The binder covers a largely helical surface of a VapC family toxin of a type II toxin-antitoxin system, from a Candidatus Pacearchaeota archaeon. Acidic side chains line one helix, beside a hydrophobic patch with a polar rim. All structures and binding outcomes here are computational estimates, untested by experiment.

Target sequence: MEDSVCLDTDILIDLLRNKQEVVKWINENQEKVTLATTIINVFELYCGIYNYEFPEKKIEAVEELLSTLIILDLSLDIVQNASKEYGKLRKEGQLIGNEDLLIGATAFSAGFVLKTNNKKHFERIKGLKLI

Starting antibody Fv: VH: QVQLQESGAELVRPGASVKLSCKASGYTDFPPGVNWVKQRPGQGLEWIGNIDLLDDLINYNQKFKDKATLTVDKSSNTAYIQLSSPTSEDSAVYYCTRYYSKEVYWGQGTTLTVSA VL: DIQLTQSPALMSASPGEKVTMTCSASSSRRPVYWYQQKPRSSPKPWIYLTSNLASGVPARFSGSGSGTSYSLTISSMEAEDAATYYCQQRGIFLRTFGGGTKLELK

The two are predicted to dock like this:
């Protein structure tokens, strides 16, 4: 079992929607592992919410969820490393989205395993562990 | 600004079920993340559970799972805690709390006294 | 690891002294929140997300954390700071309070 788990945006959305598989996983692991997400995941959550007509209720739910997570920040070093990975993946014809690249680089730099339903994209980031 | 108004003090006999209330005032539906906290006289704070109203999930501290029942009436913006089979160990101040704008807001507390 | 240990349970400080109290989790990190409680009052938010001062909290207060160890510091004790301070970890489905540190004016 990994000691530090970073939750990708899709996992956070599933949790906010009370998806039973995610709820079960959190209940089984929350006392054993450090749970985090990245500042890029936070951006993605808020972008999804501000498209709604009445976002205040959803904003409050997101804020409460985020109050329970460590937020992994970007740094100049992370951005530079992600940019190097971008160039490598481009040359290999295996580009992934910029947000996913930044999420993966941030989780990797902090020593976190990334929990995601989008493993095919994140598998392209060398050294990043997925669950 | 969110305000939490709790019901008045209660004196009950052992075994008589009791229901305490917490009314949220604000501009919208009952806010998510309303929590209940117990504090016995001269003692620390214990989290009882919360209501996550976005997906209707109610979470309990395992210690209180057979003692407390949390409910909400969205039409009145009021959360409730019902305590089953109260004993002297249940005599305490009961707070409702809400996370909003990076801070936790607290109601004024309801004192419950369970007579001997 | 849902237990938080606050130390010391009771301490005294004279006006002007630096005060530090600690809050330790057994194994995992979560955001830590601090509350100040005075007699006959509900707790007040004091520090959120480990190191940020809540609205209206004097600048002499600070919070820090590394690993599973967290602290609240008062750079220079004032009489109004005498209170009980509680830390809390907020997990997704779990909230845990520490046992409290009672700070008295010496």
């Amino acid at each position: 079992m990994e000691d530090s788990v970073c939750l990708d945006t899709d996992i956070l959305i599933d949790l906010l929607r009370n998806k039973q598989e995610v709820v079960k996983w959190i209940n089984e692991n929350q006392e054993k592992v450090t749970l985090a997400t990245t500042i890029i995941n936070v951006f993605e959550l808020y972008c999804g919410i501000y498209n709604y007509e009445f976002p205040e209720k959803k904003i409050e739910a997101v804020e409460e969820l985020l109050s329970t997570l460590i937020i992994l920040d970007l740094s100049l070093d992370i951005v530079q490393n992600a940019s190097k990975e971008y160039g490598k993946l481009r040359k290999e014809g295996q580009l992934i989205g910029n947000e996913d690249l930044l999420i993966g680089a941030t989780a990797f730099s902090a020593g976190f395993v990334l929990k995601t339903n989008n493993k095919k994209h994140f598998e392209r980031i060398k050294g990043l562990k997925l669950i | 600004q969110v305000q939490l108004q709790e019901s008045g003090a209660e004196l009950v006999r052992p075994g008589a079920s009791v229901k305490l209330s917490c009314k949220a005032s604000g501009y919208t539906d009952f806010p998510p993340g309303v929590n209940w906290v117990k504090q016995r006289p001269g003692q620390g704070l214990e989290w009882i559970g919360n209501i996550d109203l976005l997906d209707d999930l109610i979470n309990y501290n395992q210690k209180f799972k057979d003692k407390a029942t949390l409910t909400v009436d969205k039409s009145s913006n009021t959360a409730y805690i019902q305590l089953s089979s109260p004993t002297s160990e249940d005599s305490a101040v009961y707070y409702c709390t809400r996370y909003y704008s990076k801070e936790v807001y607290w109601g004024q507390g309801t004192t419950l006294t369970v007579s001997a | 690891d849902i237990q938080l240990t606050q130390s010391p349970a009771l301490m005294s400080a004279s006006p002007g002294e630096k005060v530090t109290m600690t809050c330790s989790a057994s194994s995992s990190r979560r955001p830590v929140y601090w509350y100040q409680q005075k007699p006959r009052s509900s707790p007040k938010p004091w520090i959120y997300l480990t190191s940020n001062l809540a609205s209206g909290v004097p600048a002499r207060f600070s919070g820090s954390g590394s690993g599973t160890s967290y602290s609240l510091t008062i750079s220079s004790m004032e009489a109004e700071d005498a209170a009980t301070y509680y830390c809390q970890q907020r997990g997704i489905f779990l909230r845990t309070f520490g046992g409290g540190t009672k700070l008295e004016l010496k």

Numbering is sequential along each chain. Antibody residues are marked HC (heavy chain) or LC (light chain), and unmarked residues are the target's. Each mutant is built on and compared with the incumbent, the best design so far, initially the starting Fv.

For the HC P32S and LC I92L mutant, the interface is predicted to bind no differently, and the incumbent stays. In CDR-H1, serine gives up the proline's packing on Glu60 and Ala61. In CDR-L3, leucine keeps Leu15 and Ile26 but trades Leu65 and Leu69 for Thr68. Its similar hydrophobic bulk, and a new hydrogen bond from LC Ser27 to the Glu31 backbone, may offset the losses.

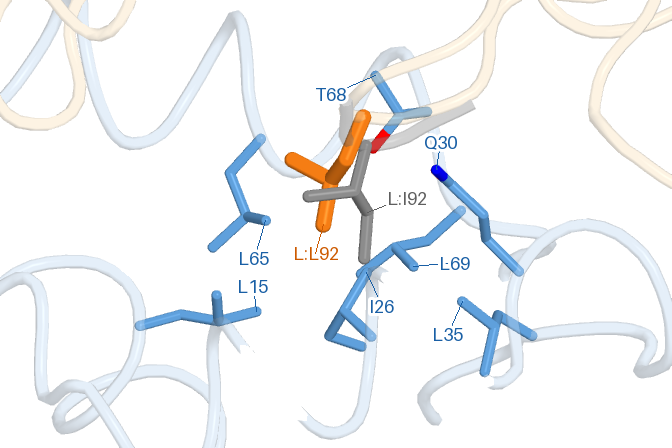
LC I92L near Leu15, Ile26, Leu65, Thr68 and Leu69, with the old side chain gray, the new one orange and target residues blue. The close-ups each come from a single predicted structure, whose polar contacts are dashed; only those that persist from model to model count as bonds in the text.

Predicted binding after LC R29T and LC R90D is greatly reduced, and the complex cannot be placed reliably. In the incumbent, LC Arg29 of CDR-L1 lies against Thr34 and Ile70, while LC Arg90 of CDR-L3 forms a salt bridge with Glu64, hydrogen bonds to Ser67 and touches Thr68. Aspartate would bring negative charge toward Glu64, a plausible cause, although the shorter threonine may contribute.

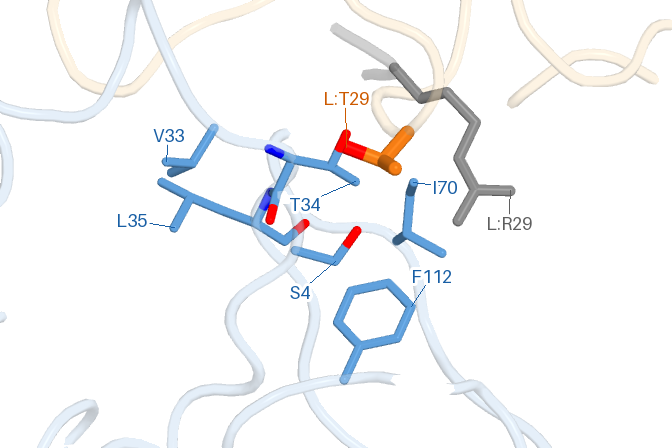
LC R29T, laid onto the incumbent's pose, near Thr34 and Ile70.

After LC R90Y and LC R95W, the model suggests far looser binding, with no dependable docking arrangement. Both CDR-L3 arginines originally pair with Glu64. Aromatic rings supply bulk without positive charge, probably leaving that carboxylate poorly compensated.

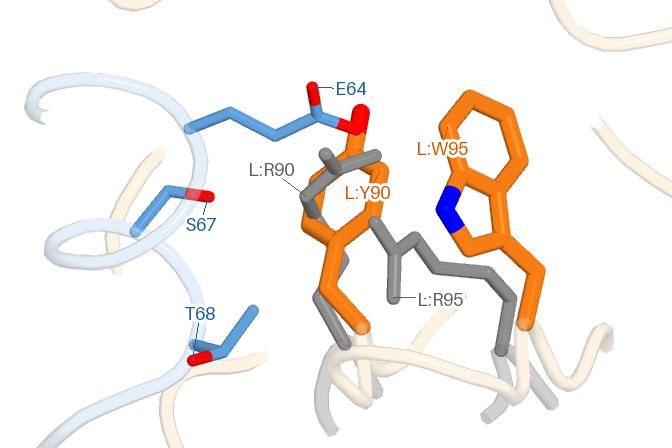
LC R90Y and LC R95W near Glu64, Ser67 and Thr68.

For LC R29Q with LC I92S, computed binding is down. Glutamine still rests on Thr34 and Ile70 but lacks the backbone hydrogen bond to Thr34. Serine gains a backbone hydrogen bond to Gln30 while abandoning the isoleucine's contacts with Leu15, Ile26, Leu65 and Leu69. A small polar residue seems a poor match for this hydrophobic patch, though either substitution could be responsible.

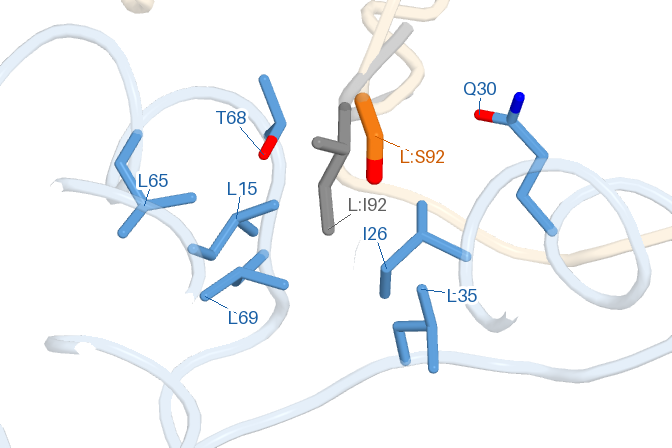
LC I92S near Leu15, Ile26, Gln30, Leu65 and Leu69.

For HC L54D with HC D55N, both in CDR-H2, the model expects binding to hold, and the incumbent is retained. The leucine's packing on Leu16 gives way to a glancing contact between aspartate and Lys57. HC Asn55 makes a backbone hydrogen bond to Asn18, where the original residue simply packed. This edge appears tolerant, or the changes cancel.

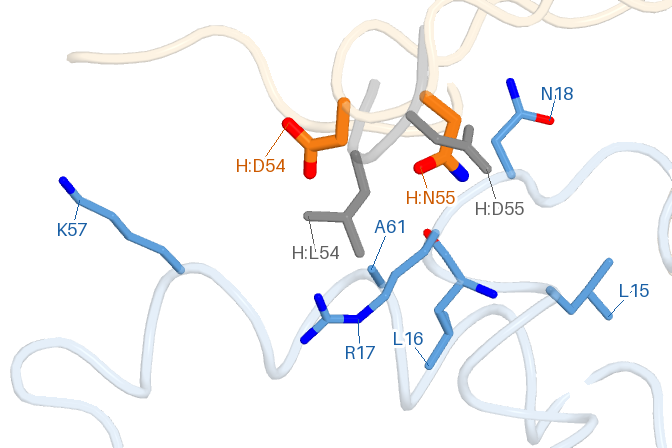
HC L54D and HC D55N near Leu16, Asn18 and Lys57.

Relative to the incumbent, the CDR-H1 mutant HC D29W with HC G33Y is a weaker predicted binder. Tryptophan reaches Lys57 and Glu60 from a position that had no stable contact, and tyrosine packs on Glu64 in place of the glycine's backbone hydrogen bond. The added packing does not explain the decline; the lost bond, or the strain of fitting both rings into one loop, might.

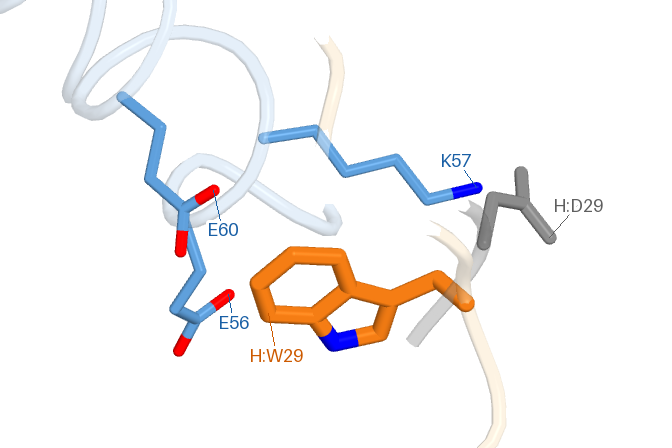
HC D29W near Glu56, Lys57 and Glu60.

For the CDR-L3 mutant LC G91S with LC F93Y, the interface is predicted to bind better, and this becomes the incumbent. Serine grazes Gln30 as well as Thr68, which the glycine already brushed. Tyrosine preserves the phenylalanine's packing on Val23, Ile26, Asn27 and Gln30 and its backbone hydrogen bond to Gln30. Elsewhere, LC Ile2 gains a backbone hydrogen bond to Glu31, LC Asp1 comes unfavorably close to that same acid, and LC Ile92 leaves Leu15. These small shifts do not clearly account for the gain.

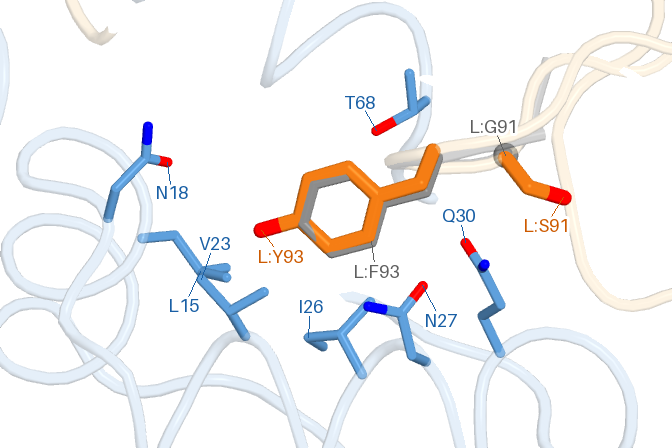
LC G91S and LC F93Y near Val23, Ile26, Asn27, Gln30 and Thr68.

Modelled binding after LC R90F and LC L94P is sharply reduced, and no credible pose emerges. Phenylalanine can reproduce neither the arginine's salt bridge to Glu64 nor its hydrogen bond to Ser67. Proline replaces a leucine lying against Gln30 and Glu31 and may also distort CDR-L3.

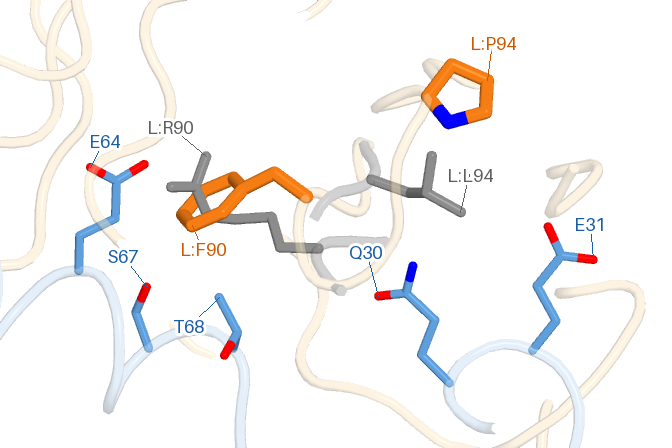
LC R90F and LC L94P near Gln30, Glu31, Glu64 and Ser67.

After HC Y27H and HC N35R, the Fv is expected to bind more loosely. Histidine loses the tyrosine's faint contact with Glu60. HC Arg35 forms a salt bridge with Glu64, where the asparagine had no lasting contact, but the bridge from LC Arg90 disappears. The new arginine may therefore compete with a well-placed partner instead of reinforcing it.

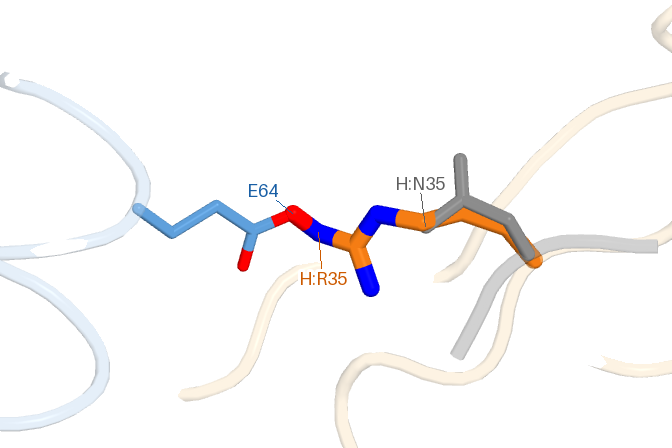
HC N35R near Glu64.

For HC G33Y with HC L57F, computed binding is up, and both substitutions are carried forward. In this incumbent the glycine only skims Glu64, whereas tyrosine packs on both Ala61 and Glu64. In CDR-H2, phenylalanine extends the leucine's contact with Asn18 to Val23. HC Asp52 also gains a hydrogen bond to Asn18, while LC Tyr93 and LC Leu94 stop packing on Gln30. The rings plausibly fill spare room, but HC G33Y also appeared in a weaker mutant, so its value may depend on context.

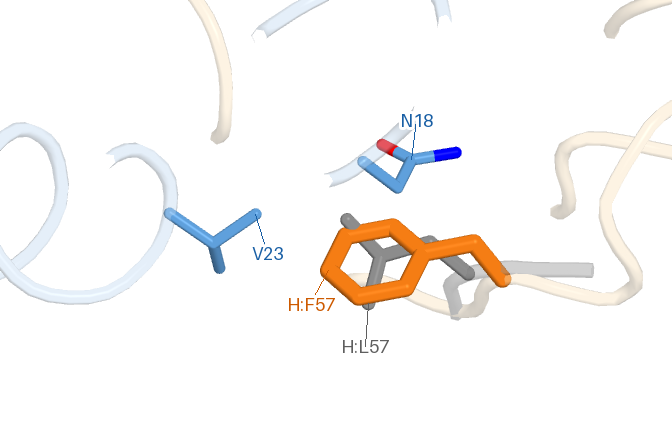
HC L57F near Asn18 and Val23.

For LC R29K with LC Y93F, the model expects binding to fall steeply. Lysine keeps the backbone hydrogen bond to Thr34 and the contact with Ile70 but no longer packs on Thr34. Phenylalanine retains the tyrosine's contacts and adds packing on Gln30. Farther away, HC Asp29, HC Pro32 and HC Asp52 lose Lys57, Glu60 and Asn18, respectively. The local changes seem too mild for such a drop, which may reflect a wider shift of the interface.

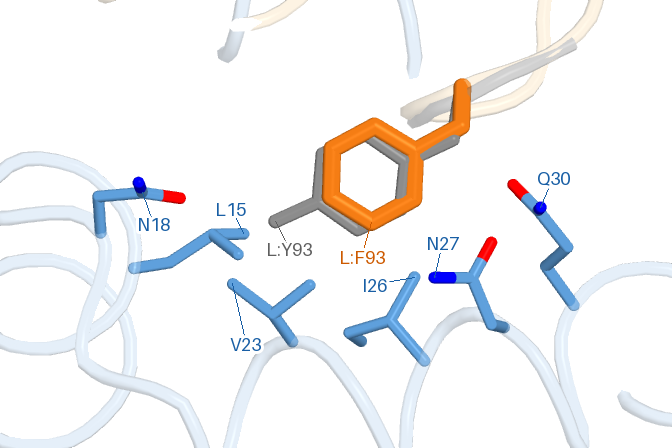
LC Y93F near Val23, Ile26, Asn27 and Gln30.

Against the incumbent, LC Y93F with LC R95W is a much weaker predicted binder, with no convincing placement on the target. The first substitution removes the hydroxyl from the ring on Val23, Ile26 and Asn27, and the second removes a salt bridge to Glu64. Since other designs dock with LC Phe93, tryptophan is the likelier cause of the lost pose.

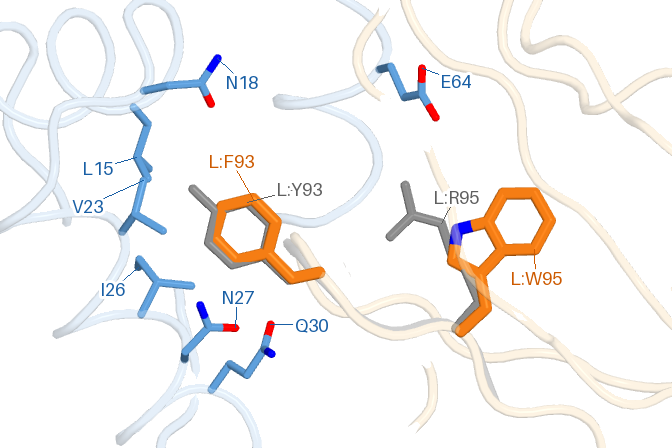
LC Y93F and LC R95W near Val23, Ile26, Asn27 and Glu64.

For the HC Y99E and LC R30L mutant, the interface is predicted to bind far worse, and its geometry is left uncertain. HC Tyr99 of CDR-H3 had covered Glu63, Glu64 and Ser67, where a glutamate would probably be repelled. LC Arg30 of CDR-L1 had hydrogen bonded to the backbone of Gln30 and Glu31, which a leucine side chain cannot do.

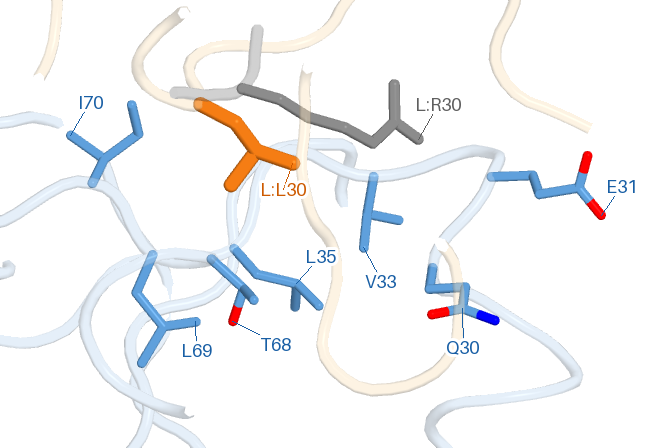
LC R30L, laid onto the incumbent's pose, near Gln30 and Glu31.

Expected binding after HC S101V and LC Y93D is greatly reduced. In CDR-H3, valine keeps the serine's backbone hydrogen bond to Glu63 and adds packing on Leu66 and Ser67. Aspartate hydrogen bonds to Gln30 but forfeits the ring's coverage of Val23, Ile26 and Asn27, and HC Asp52 and HC Asp55 both let go of Asn18. Placing a charge beside this hydrophobic patch probably costs more than the new contacts repay.

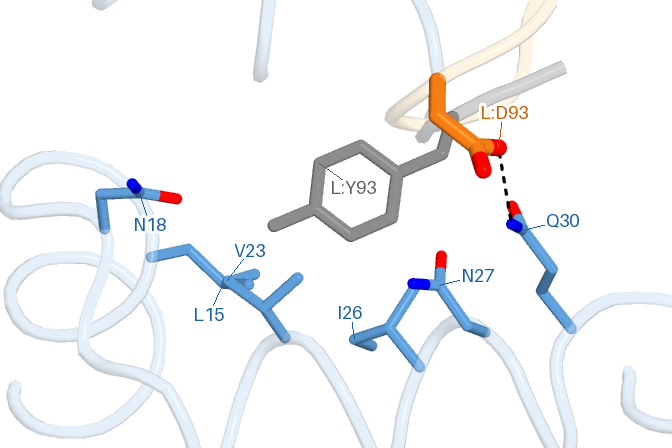
LC Y93D near Asn18, Val23, Ile26, Asn27 and Gln30.

After LC R30Y and LC I92L, the model suggests much looser binding. Tyrosine merely brushes Thr68 and Ile70, losing the arginine's hydrogen bonds to the Gln30 and Glu31 backbone, and neighboring LC Arg29 loses its bond to Thr34. Leucine keeps Ile26 and Leu65 and gains Leu15, but gives up Leu69 and the backbone bond to Gln30. LC I92L was tolerated in an earlier pairing, so suspicion falls mainly on LC R30Y.

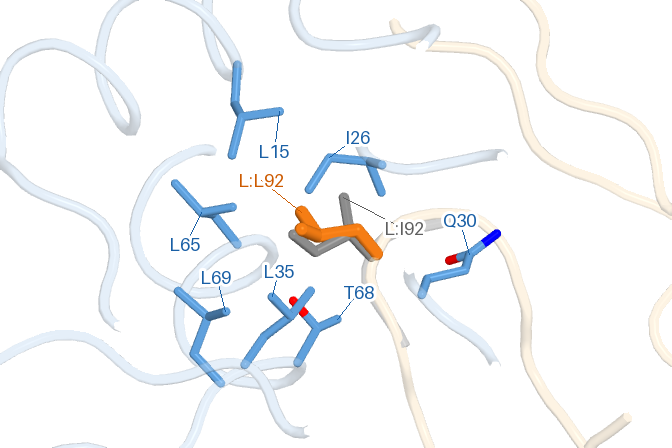
LC I92L near Leu15, Ile26, Gln30, Leu65 and Leu69.

The best design overall carries HC G33Y, HC L57F, LC G91S and LC F93Y. It is predicted to bind far better than the starting Fv, with moderate confidence in the modelled interface.

Final sequence: VH: QVQLQESGAELVRPGASVKLSCKASGYTDFPPYVNWVKQRPGQGLEWIGNIDLLDDFINYNQKFKDKATLTVDKSSNTAYIQLSSPTSEDSAVYYCTRYYSKEVYWGQGTTLTVSA VL: DIQLTQSPALMSASPGEKVTMTCSASSSRRPVYWYQQKPRSSPKPWIYLTSNLASGVPARFSGSGSGTSYSLTISSMEAEDAATYYCQQRSIYLRTFGGGTKLELK

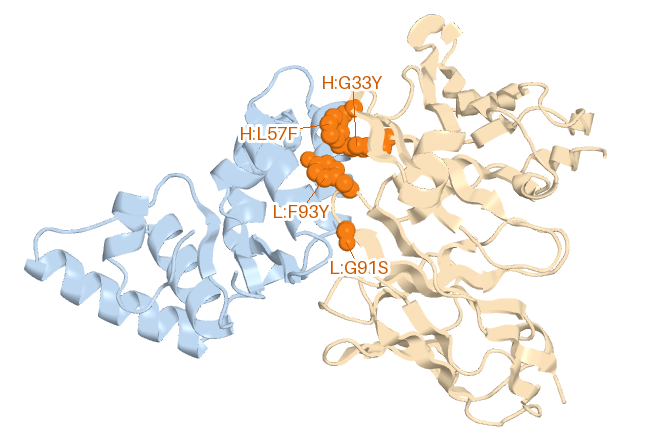
The final complex, with the target pale blue, the binder pale orange and side chains that differ from the start as orange spheres.

Although paired substitutions leave individual contributions uncertain, the predictions favor meeting Glu64 with arginines at LC positions 90 and 95. They also favor arginine at LC 30, to hydrogen bond with the Gln30 and Glu31 backbone, and at LC 29, along Thr34 and Ile70. The hydrophobic patch suits a branched aliphatic residue at LC 92, against Ile26, Leu65 and Leu69, and an aromatic ring at LC 93, over Val23 and Ile26; the best design uses tyrosine there, with serine at LC 91. On the heavy chain, the predictions favor retaining HC Tyr99 on the acidic helix and combining HC Tyr33, against Ala61 and Glu64, with HC Phe57, against Asn18 and Val23. They argue against acidic residues facing Glu64, aromatic replacements for the light chain's anchoring arginines, an extra arginine competing for Glu64, and small polar or charged residues on the hydrophobic patch.